Researcher: The target is a PD(D/E)XK endonuclease domain-containing protein from Methanococcus maripaludis.

Target sequence: MVAINSKSVGNLGEAKVLCKFVELRIPVYVPFGDNEKADLVADFGGKLQRIQVKTSIKAEDGKMIFDLTSTLTKNKKYIRRKYEDGEIDYFALYNVTRDKIYLVPYSEPKTVMFIRYEQPKNRQSKKVHLEEDYLIDNVLGKIDENYVTINEFVNCTVDEVVA

Starting minibinder: MEELLQALKENDASNISIGILTYEEELIIKFGELGVKDPKKTFYRFLEYLDTGDFTEEDRQELASLVQKIINN

A model of the two together, with the target as the first chain:
Amino acid sequence: MVAINSKSVGNLGEAKVLCKFVELRIPVYVPFGDNEKADLVADFGGKLQRIQVKTSIKAEDGKMIFDLTSTLTKNKKYIRRKYEDGEIDYFALYNVTRDKIYLVPYSEPKTVMFIRYEQPKNRQSKKVHLEEDYLIDNVLGKIDENYVTINEFVNCTVDEVVA
Amino acid sequence: MEELLQALKENDASNISIGILTYEEELIIKFGELGVKDPKKTFYRFLEYLDTGDFTEEDRQELASLVQKIINN
């Protein structure tokens, strides 16, 4: 949650997510300008999806914490708000410490998401967000099980290309 | 801080989350000053319970009491 050079950290997350889509041969587009709500647009199975990237550096006590809010300056004050219906289609969440990317469908306005890589020690409900349910490869595999990396594609299909 | 207390009175989980995120550093410090054991863990427990839907009426009353004490100081 404490951000040191937060712009550089955010840029890293966007680059990591962009690179991952390219590796998977998922068409990806960068919005022009600095007023757009989404950082990227990606083609998931023929449907363009607006992607907002959020980056976190913290991973401790078996969990990662992602701030899903948007921040605005209004009347020289910092204003925090949720992304609303119709603004974005997915959050792509990157954790720097664990070098992991998660993909979370937008379903309702949200402020925060905890993703756990270890079960909680207390009596939390089964509603805990487990990382295996959100890892980008796992989520994309549910959308289209035929996503493969460029390297896998080249190694698998070279003999199948008949000019 | 007053907007966070109002969100707690209204039991608006979304605005409670916004409020506690906005005041994170102050809340953790003030929890320690009020004698809360492990202020950072307590802070993240409230926030995670809000995320997962495990934030109970007892949690709301506990947090509201702490925030009220902070405001009254």
């Amino acid at each position: 949650m404490v951000a040191i050079n937060s712009k550089s950290v955010g840029n890293l997350g966007e680059a990591k997510v962009l690179c991952k889509f390219v590796e998977l041969r998922i068409p990806v587009y960068v919005p022009f300008g600095d007023n757009e709500k989404a950082d990227l647009v990606a083609d998931f199975g023929g449907k363009l999806q607006r992607i907002q990237v959020k980056t976190s550096i913290k991973a401790e006590d078996g969990k990662m914490i992602f701030d899903l809010t948007s921040t605005l300056t209004k009347n020289k004050k910092y204003i925090r708000r949720k992304y609303e219906d119709g603004e974005i289609d997915y959050f792509a969440l990157y954790n720097v410490t664990r070098d992991k990317i998660y993909l979370v469908p937008y379903s309702e306005p949200k402020t925060v998401m905890f993703i756990r890589y270890e079960q909680p020690k207390n009596r939390q409900s089964k509603k805990v967000h487990l990382e295996e349910d959100y890892l980008i490869d796992n989520v994309l595999g549910k959308i289209d099980e035929n996503y493969v990396t460029i390297n896998e594609f080249v190694n698998c299909t070279v003999d199948e290309v008949v000019a | 801080m007053e907007e966070l207390l109002q969100a707690l009175k209204e039991n608006d989980a979304s605005n409670i989350s916004i409020g506690i995120l906005t005041y994170e550093e102050e809340l953790i410090i003030k929890f320690g000053e009020l004698g809360v054991k492990d202020p950072k863990k307590t802070f993240y427990r409230f926030l995670e319970y809000l995320d997962t839907g495990d934030f109970t009426e007892e949690d709301r009353q506990e947090l509201a009491s702490l925030v009220q004490k902070i405001i009254n100081n």

Modeller: All structures and outcomes here are computed predictions, not measurements.

Researcher: The first variant gives the binder tyrosine in place of Ser17 and glutamine in place of Ile18. Is that a predicted upgrade or downgrade?

Modeller: A large downgrade. In the binder's second helix, Ser17 rests against target Thr111, and Ile18 against target Arg80 and Thr111. Added bulk and polarity may spoil that fit, but the variant cannot be placed reliably, so its contacts are unknown.

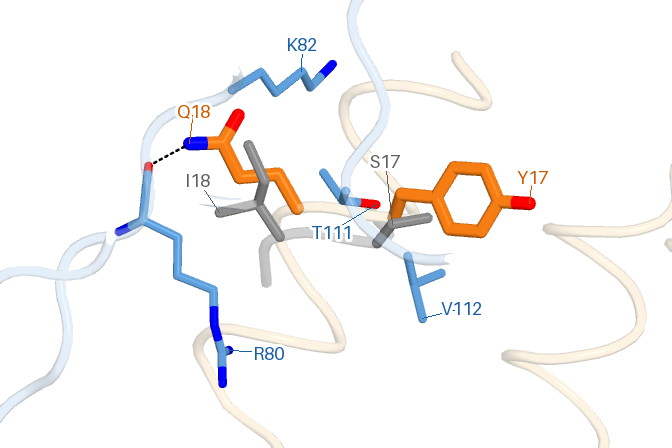
Tyrosine at 17 and glutamine at 18 near target Arg80, Lys82 and Thr111, with old side chains gray, new ones orange and target residues blue. Only one of the repeated predictions is pictured each time, with dashes for its possible hydrogen bonds; only those that persist from model to model count as bonds in the text.

Researcher: How would you label isoleucine in place of Leu21 with serine in place of Asp51: beneficial, detrimental or neutral?

Modeller: Strongly detrimental, by prediction. Isoleucine keeps the leucine's contacts. Asp51, in the third helix, forms a salt bridge with target Lys110, hydrogen-bonds to target His129 and the Phe114 backbone, and nestles against the strand from Val112 to Phe114. Serine only touches Phe114, making it the likelier culprit.

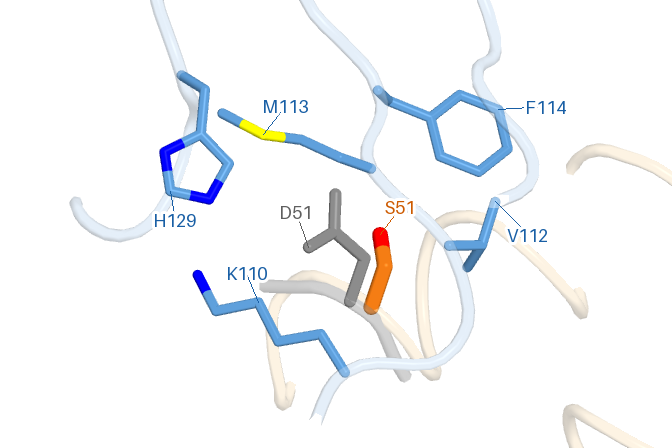
Serine at 51 with target Lys110, Phe114 and His129.

Researcher: How does affinity change with glutamine in place of Thr22, glutamate in place of Asp51 and aspartate in place of Thr52?

Modeller: It is predicted to fall. Glutamate keeps the bridge to target Lys110 but loses both hydrogen bonds, so charge alone seems insufficient. Binder position 22 trades its hydrogen bond with target Arg80 for one to the target's Tyr78 backbone, and Asp52 only grazes target Lys127, where threonine sat snugly.

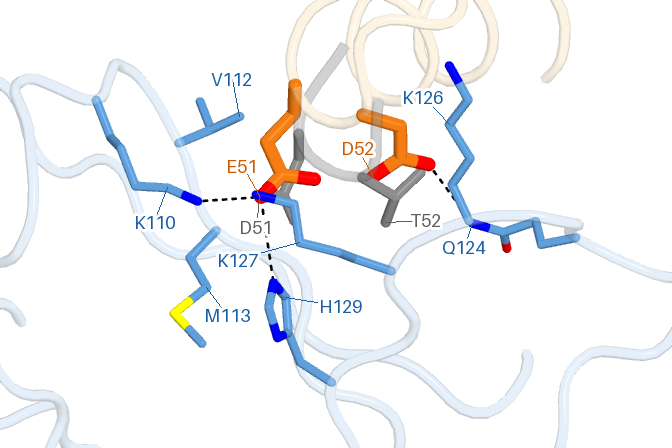
Glutamate at 51 and aspartate at 52 with target Lys110, Lys127 and His129.

Researcher: Would it bind better or worse with methionine in place of Leu47, alanine in place of Glu48 and isoleucine in place of Asp54?

Modeller: Much worse in the model, with no dependable arrangement. Originally Leu47 covers target Val112 and Phe114, Glu48 pairs with target Arg116, and Asp54 hydrogen-bonds to target Ser125. Alanine and isoleucine cannot supply those polar interactions, though the edits' separate costs are unknown.

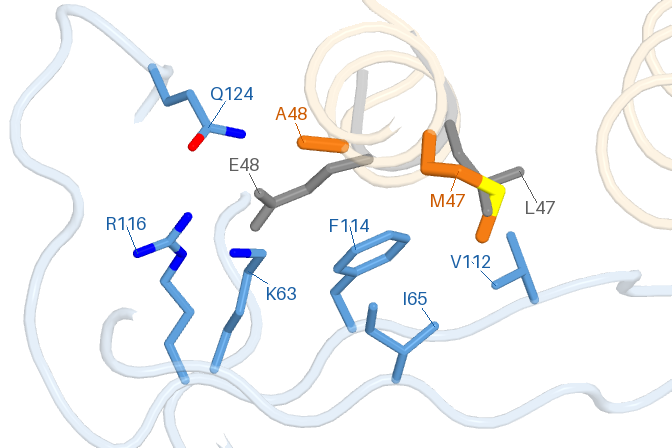
Methionine at 47 and alanine at 48, laid onto the earlier pose, near target Val112, Phe114 and Arg116.

Researcher: Is glutamine in place of Ile18 with tryptophan in place of Lys40 an upgrade or a downgrade?

Modeller: A predicted downgrade. Gln18 hydrogen-bonds to target Lys82 and the Arg80 backbone but leaves Thr111. Trp40 gives up lysine's salt bridge with target Glu60 and finds no lasting partner, while binder Tyr44 loses its hydrogen bond to target Lys58. The new bonds apparently do not compensate.

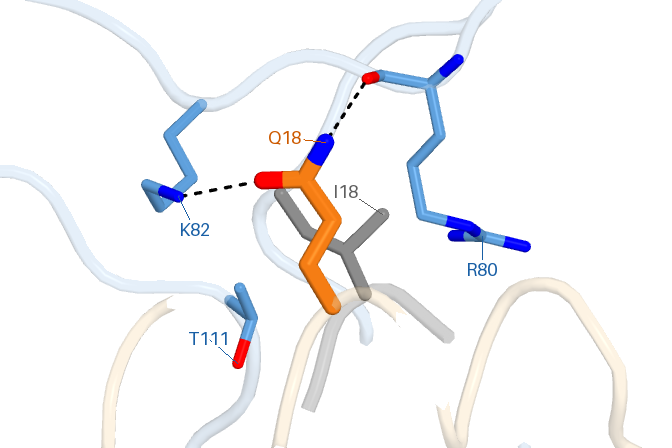
Glutamine at 18 with target Arg80, Lys82 and Thr111.

Researcher: Which label fits lysine in place of Ala13 with valine in place of Ile71?

Modeller: Beneficial, the prediction says, so this becomes the current lead. Neither position holds onto the target before or after. Binder Thr52 and Asp54 gain hydrogen bonds to target Gln124, but the contacts don't explain how these distant edits help.

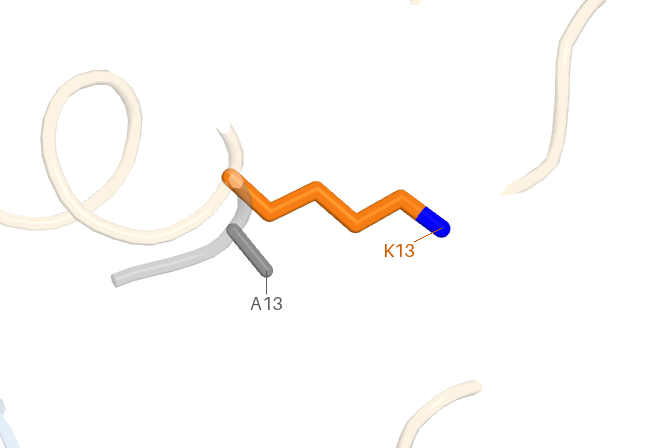
Lysine at 13, with no target residue close enough to draw.

Researcher: On that lead, what do lysine in place of Arg45 and glutamate in place of Asp51 do to affinity?

Modeller: They probably lower it in the model. Arg45 only brushed target Asn122, and lysine drops even that. Glu51 retains target Lys110 and His129 but again misses the Phe114 backbone, suggesting its extra carbon puts the carboxylate out of register. The new bonds to target Gln124 also disappear.

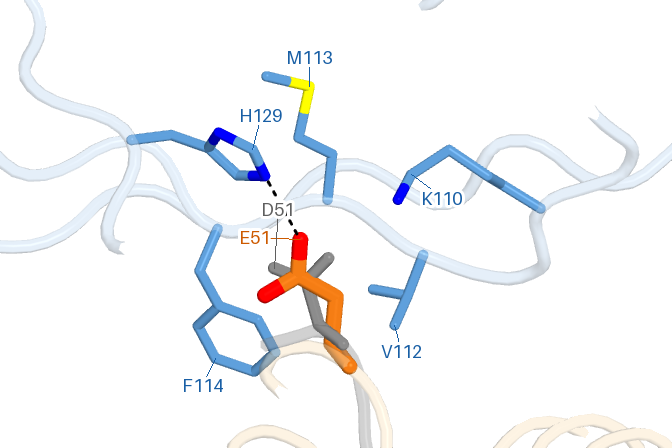
Glutamate at 51 with target Lys110, Phe114 and His129.

Researcher: Better or worse with proline in place of Glu24, arginine in place of Leu47 and serine in place of Tyr49?

Modeller: Far worse, as predicted, and the docking is unresolved. In the current lead, Glu24 pairs with target Lys58 and Tyr49 leans on target Arg123 and Gln124. Proline removes a charge and can distort a helix, while arginine brings charge to the target's greasy Val112 and Phe114. Either could be costly.

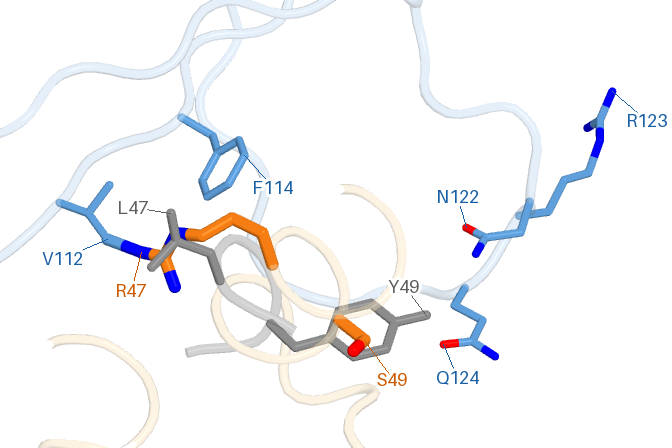
Arginine at 47 and serine at 49 near target Val112, Phe114, Arg123 and Gln124.

Researcher: Upgrade or downgrade for arginine in place of Thr22 with leucine in place of Lys40?

Modeller: A steep predicted downgrade. The hydrogen bond to target Arg80 and the salt bridge to target Glu60 both fade to glancing contact. Binder Leu21 also leaves Arg80, and the bonds to target Gln124 go. Nothing replaces them, though which loss matters is unclear.

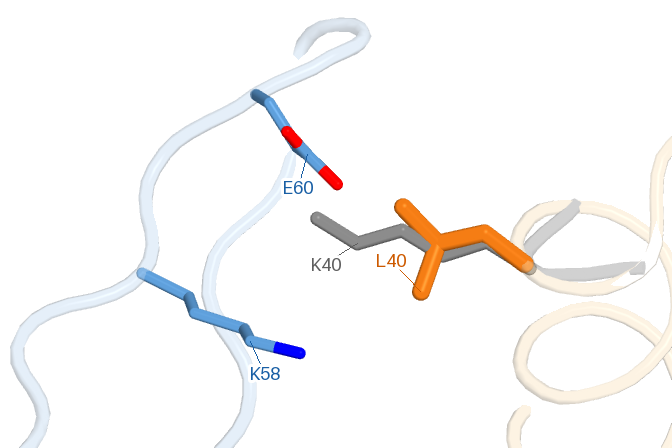
Leucine at 40 near target Lys58 and Glu60.

Researcher: Choose a label for serine in place of Leu21, aspartate in place of Glu24 and glutamine in place of Asp51.

Modeller: Highly detrimental in the prediction, with no trustworthy complex. Serine offers less surface where Leu21 meets target Asp67 and Arg80, aspartate shortens the reach toward target Lys58, and glutamine lacks the charge that pairs with target Lys110. Any of these might contribute.

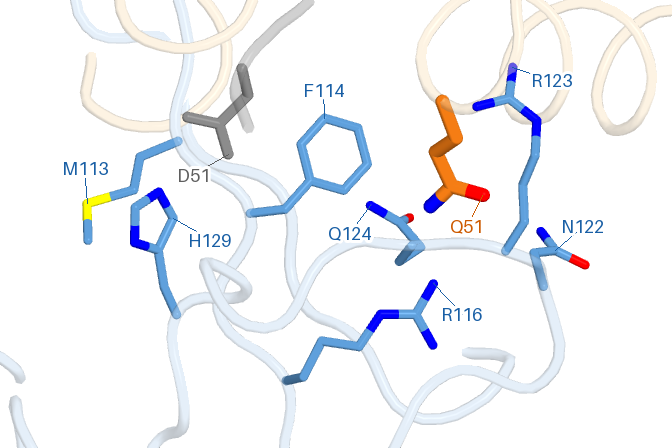
Glutamine at 51, laid onto the earlier pose, near target Met113, Phe114 and His129.

Researcher: How does affinity respond to valine in place of Phe43 and asparagine in place of Tyr49?

Modeller: It is expected to rise, and both edits join the current lead. Position 43 stays off the target, and Asn49 releases target Arg123 and Gln124. Binder bonds to target Gln124 and Ser125 vanish, while binder Ser17 gains a hydrogen bond to target Thr111 and Leu21 reaches target Val112. Perhaps the binder settles more favorably; that target loop appears dispensable.

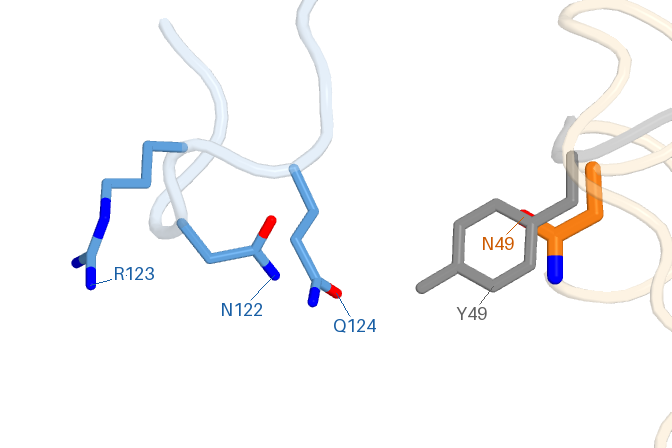
Asparagine at 49 near target Asn122, Arg123 and Gln124.

Researcher: Would it bind better or worse with leucine in place of Glu48 and glutamate in place of Asp54?

Modeller: Much worse, by prediction, and no clear binding mode emerges. Glu48 now bridges target Lys63 and Arg116 while lying against Phe114. Leucine could suit the ring but cannot pair with either charge. Asp54 has no consistent partner in this lead, so suspicion falls mainly on position 48.

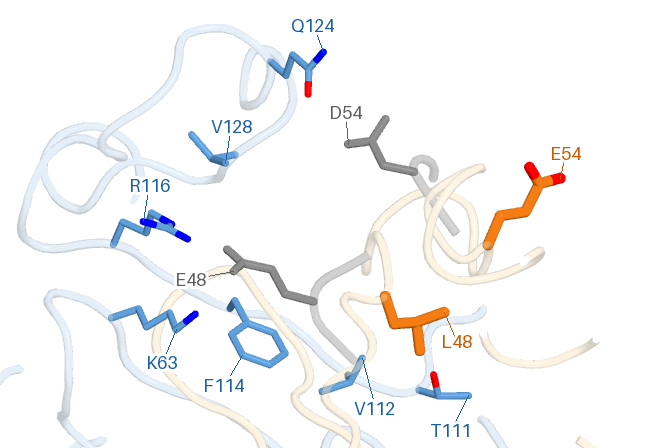
Leucine at 48 and glutamate at 54, laid onto the earlier pose, with target Lys63, Phe114 and Arg116.

Researcher: Are phenylalanine in place of Leu47 and methionine in place of Glu48 an upgrade or a downgrade?

Modeller: A major predicted downgrade, again with uncertain placement. Methionine resembles glutamate in length but lacks the charge for target Lys63 and Arg116. Phenylalanine remains hydrophobic, yet may be too bulky for leucine's spot against target Val112 and Phe114.

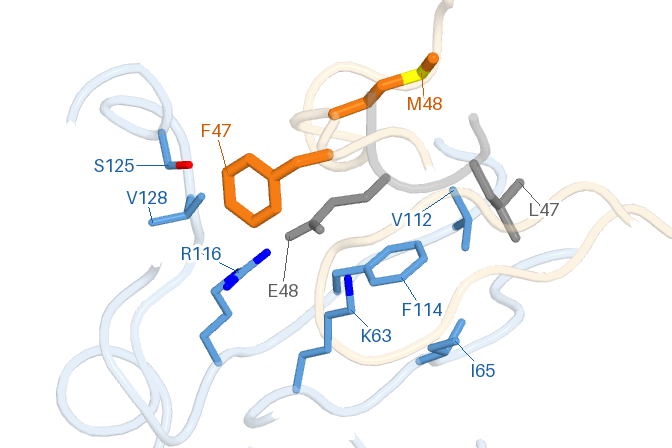
Phenylalanine at 47 and methionine at 48, laid onto the earlier pose, near target Lys63, Val112, Phe114 and Arg116.

Researcher: Beneficial, detrimental or neutral: tyrosine in place of Leu21 and tryptophan in place of Asp51?

Modeller: Predicted to be severely detrimental, leaving no credible fit. Leu21 sits among target Asp67, Arg80, Thr111 and Val112, where a ring may be crowded. Tryptophan replaces the compact acid that engages target Lys110, His129 and the Phe114 backbone with a large, uncharged group.

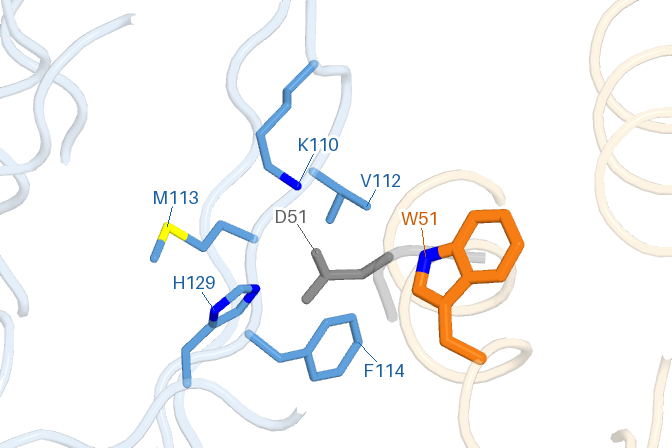
Tryptophan at 51, laid onto the earlier pose, with target Lys110, Phe114 and His129.

Researcher: What happens to affinity with arginine in place of Glu3, lysine in place of Glu48 and lysine in place of Asp54?

Modeller: The predicted affinity drops sharply. Lys48 still touches target Phe114 and Lys63 but forfeits both salt bridges. Arg3, at a previously unengaged position, approaches the like charge of target Lys77. Lys54 gains a hydrogen bond to target Ser125, but binder Asp51 loses target His129. Reversing these acids seems ill suited to such a basic surface.

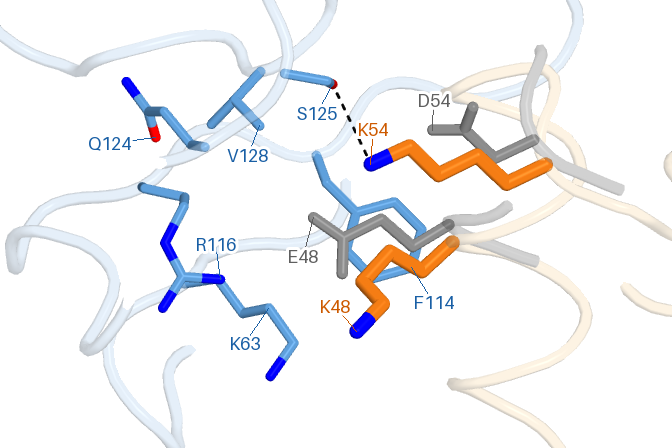
Lysines at 48 and 54 with target Lys63, Phe114, Arg116 and Ser125.

Researcher: Better or worse with methionine in place of Thr22, lysine in place of Glu24 and arginine in place of Leu47?

Modeller: Far worse in the model, which cannot settle on an orientation. Methionine lacks the hydroxyl that bonds to target Arg80. More plausibly damaging, lysine would face target Lys58 where an acid paired with it, and arginine again replaces the leucine on the target's hydrophobic patch.

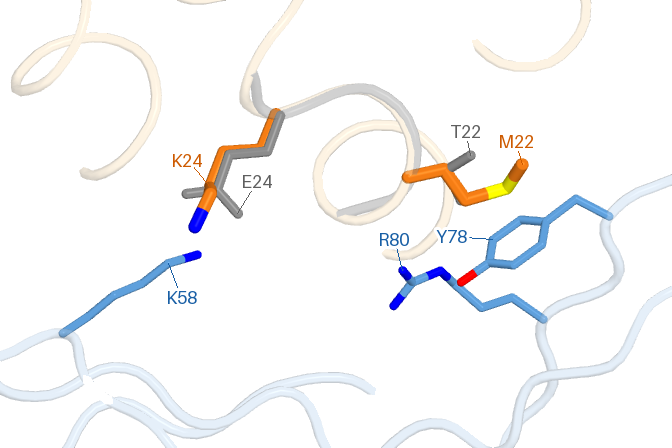
Methionine at 22 and lysine at 24, laid onto the earlier pose, near target Lys58, Tyr78 and Arg80.

Researcher: Upgrade or downgrade for lysine in place of Thr22, serine in place of Lys40 and tryptophan in place of Tyr44?

Modeller: A predicted upgrade, so all three enter the current lead. Tyr44 covered target Ile65 and Phe114; tryptophan's broader ring also spreads across target Lys58, Glu60 and Lys63. Lys22 and Ser40 merely skim target Arg80 and Glu60, so the old polar bonds there are not essential. Tryptophan is the likeliest source of the gain, though it is not isolated.

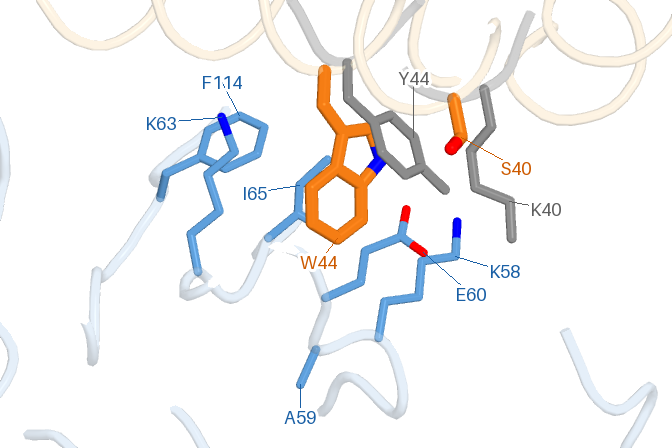
Tryptophan at 44 and serine at 40 with target Lys58, Glu60, Lys63, Ile65 and Phe114.

Researcher: And your label for isoleucine in place of Ser17 with tyrosine in place of Trp44?

Modeller: Strongly detrimental, according to the prediction. Tyrosine hydrogen-bonds to target Lys58 but uncovers Glu60 and Lys63. Isoleucine touches target Thr111 and Val112 but loses serine's hydrogen bond to Thr111, and binder Asp51 loses a backbone bond with target Lys110. This fits a preference for tryptophan, although position 17 may share the cost.

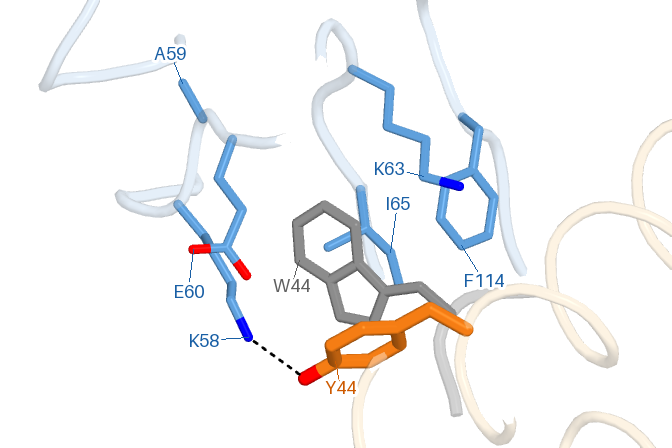
Tyrosine at 44 with target Lys58, Glu60, Lys63, Ile65 and Phe114.

Researcher: Which design is best overall?

Modeller: The one carrying Lys13, Lys22, Ser40, Val43, Trp44, Asn49 and Val71. It has a confidently modelled interface and is predicted to bind far better than the start.

Final sequence: MEELLQALKENDKSNISIGILKYEEELIIKFGELGVKDPSKTVWRFLENLDTGDFTEEDRQELASLVQKIVNN

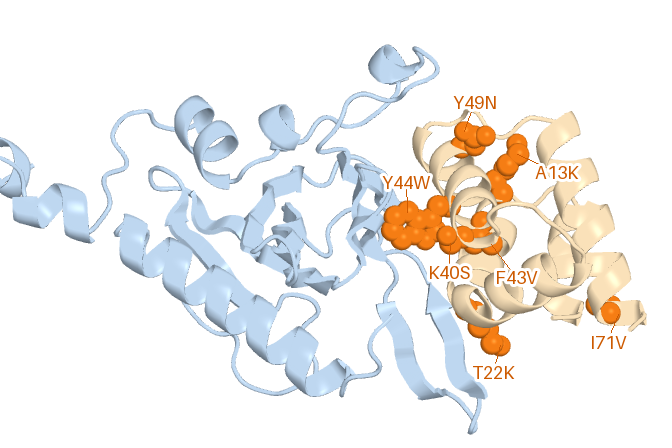
The final complex, with the target pale blue, the binder pale orange and side chains that differ from the start as orange spheres.

Researcher: What does this target want from a binder?

Modeller: The predictions favor acids around a hydrophobic center. On the binder's third helix, that means a short aspartate at 51 for target Lys110, His129 and the Phe114 backbone, glutamate at 48 for target Lys63 and Arg116, leucine at 47 against target Phe114, and a broad tryptophan at 44 over target Ile65 and its neighbors.

On the second helix, they favor small, polar Ser17 for target Thr111, aliphatic Ile18 and Leu21 for the surface around target Arg80 and Val112, and Glu24 for target Lys58. Binder positions 22, 40 and 49 can give up their original contacts.

Since the edits came in groups, these preferences are inferences. They argue against neutralizing or reversing the interface acids, lengthening Asp51, putting charge at 47, or crowding 17, 21 and 47 with aromatic rings.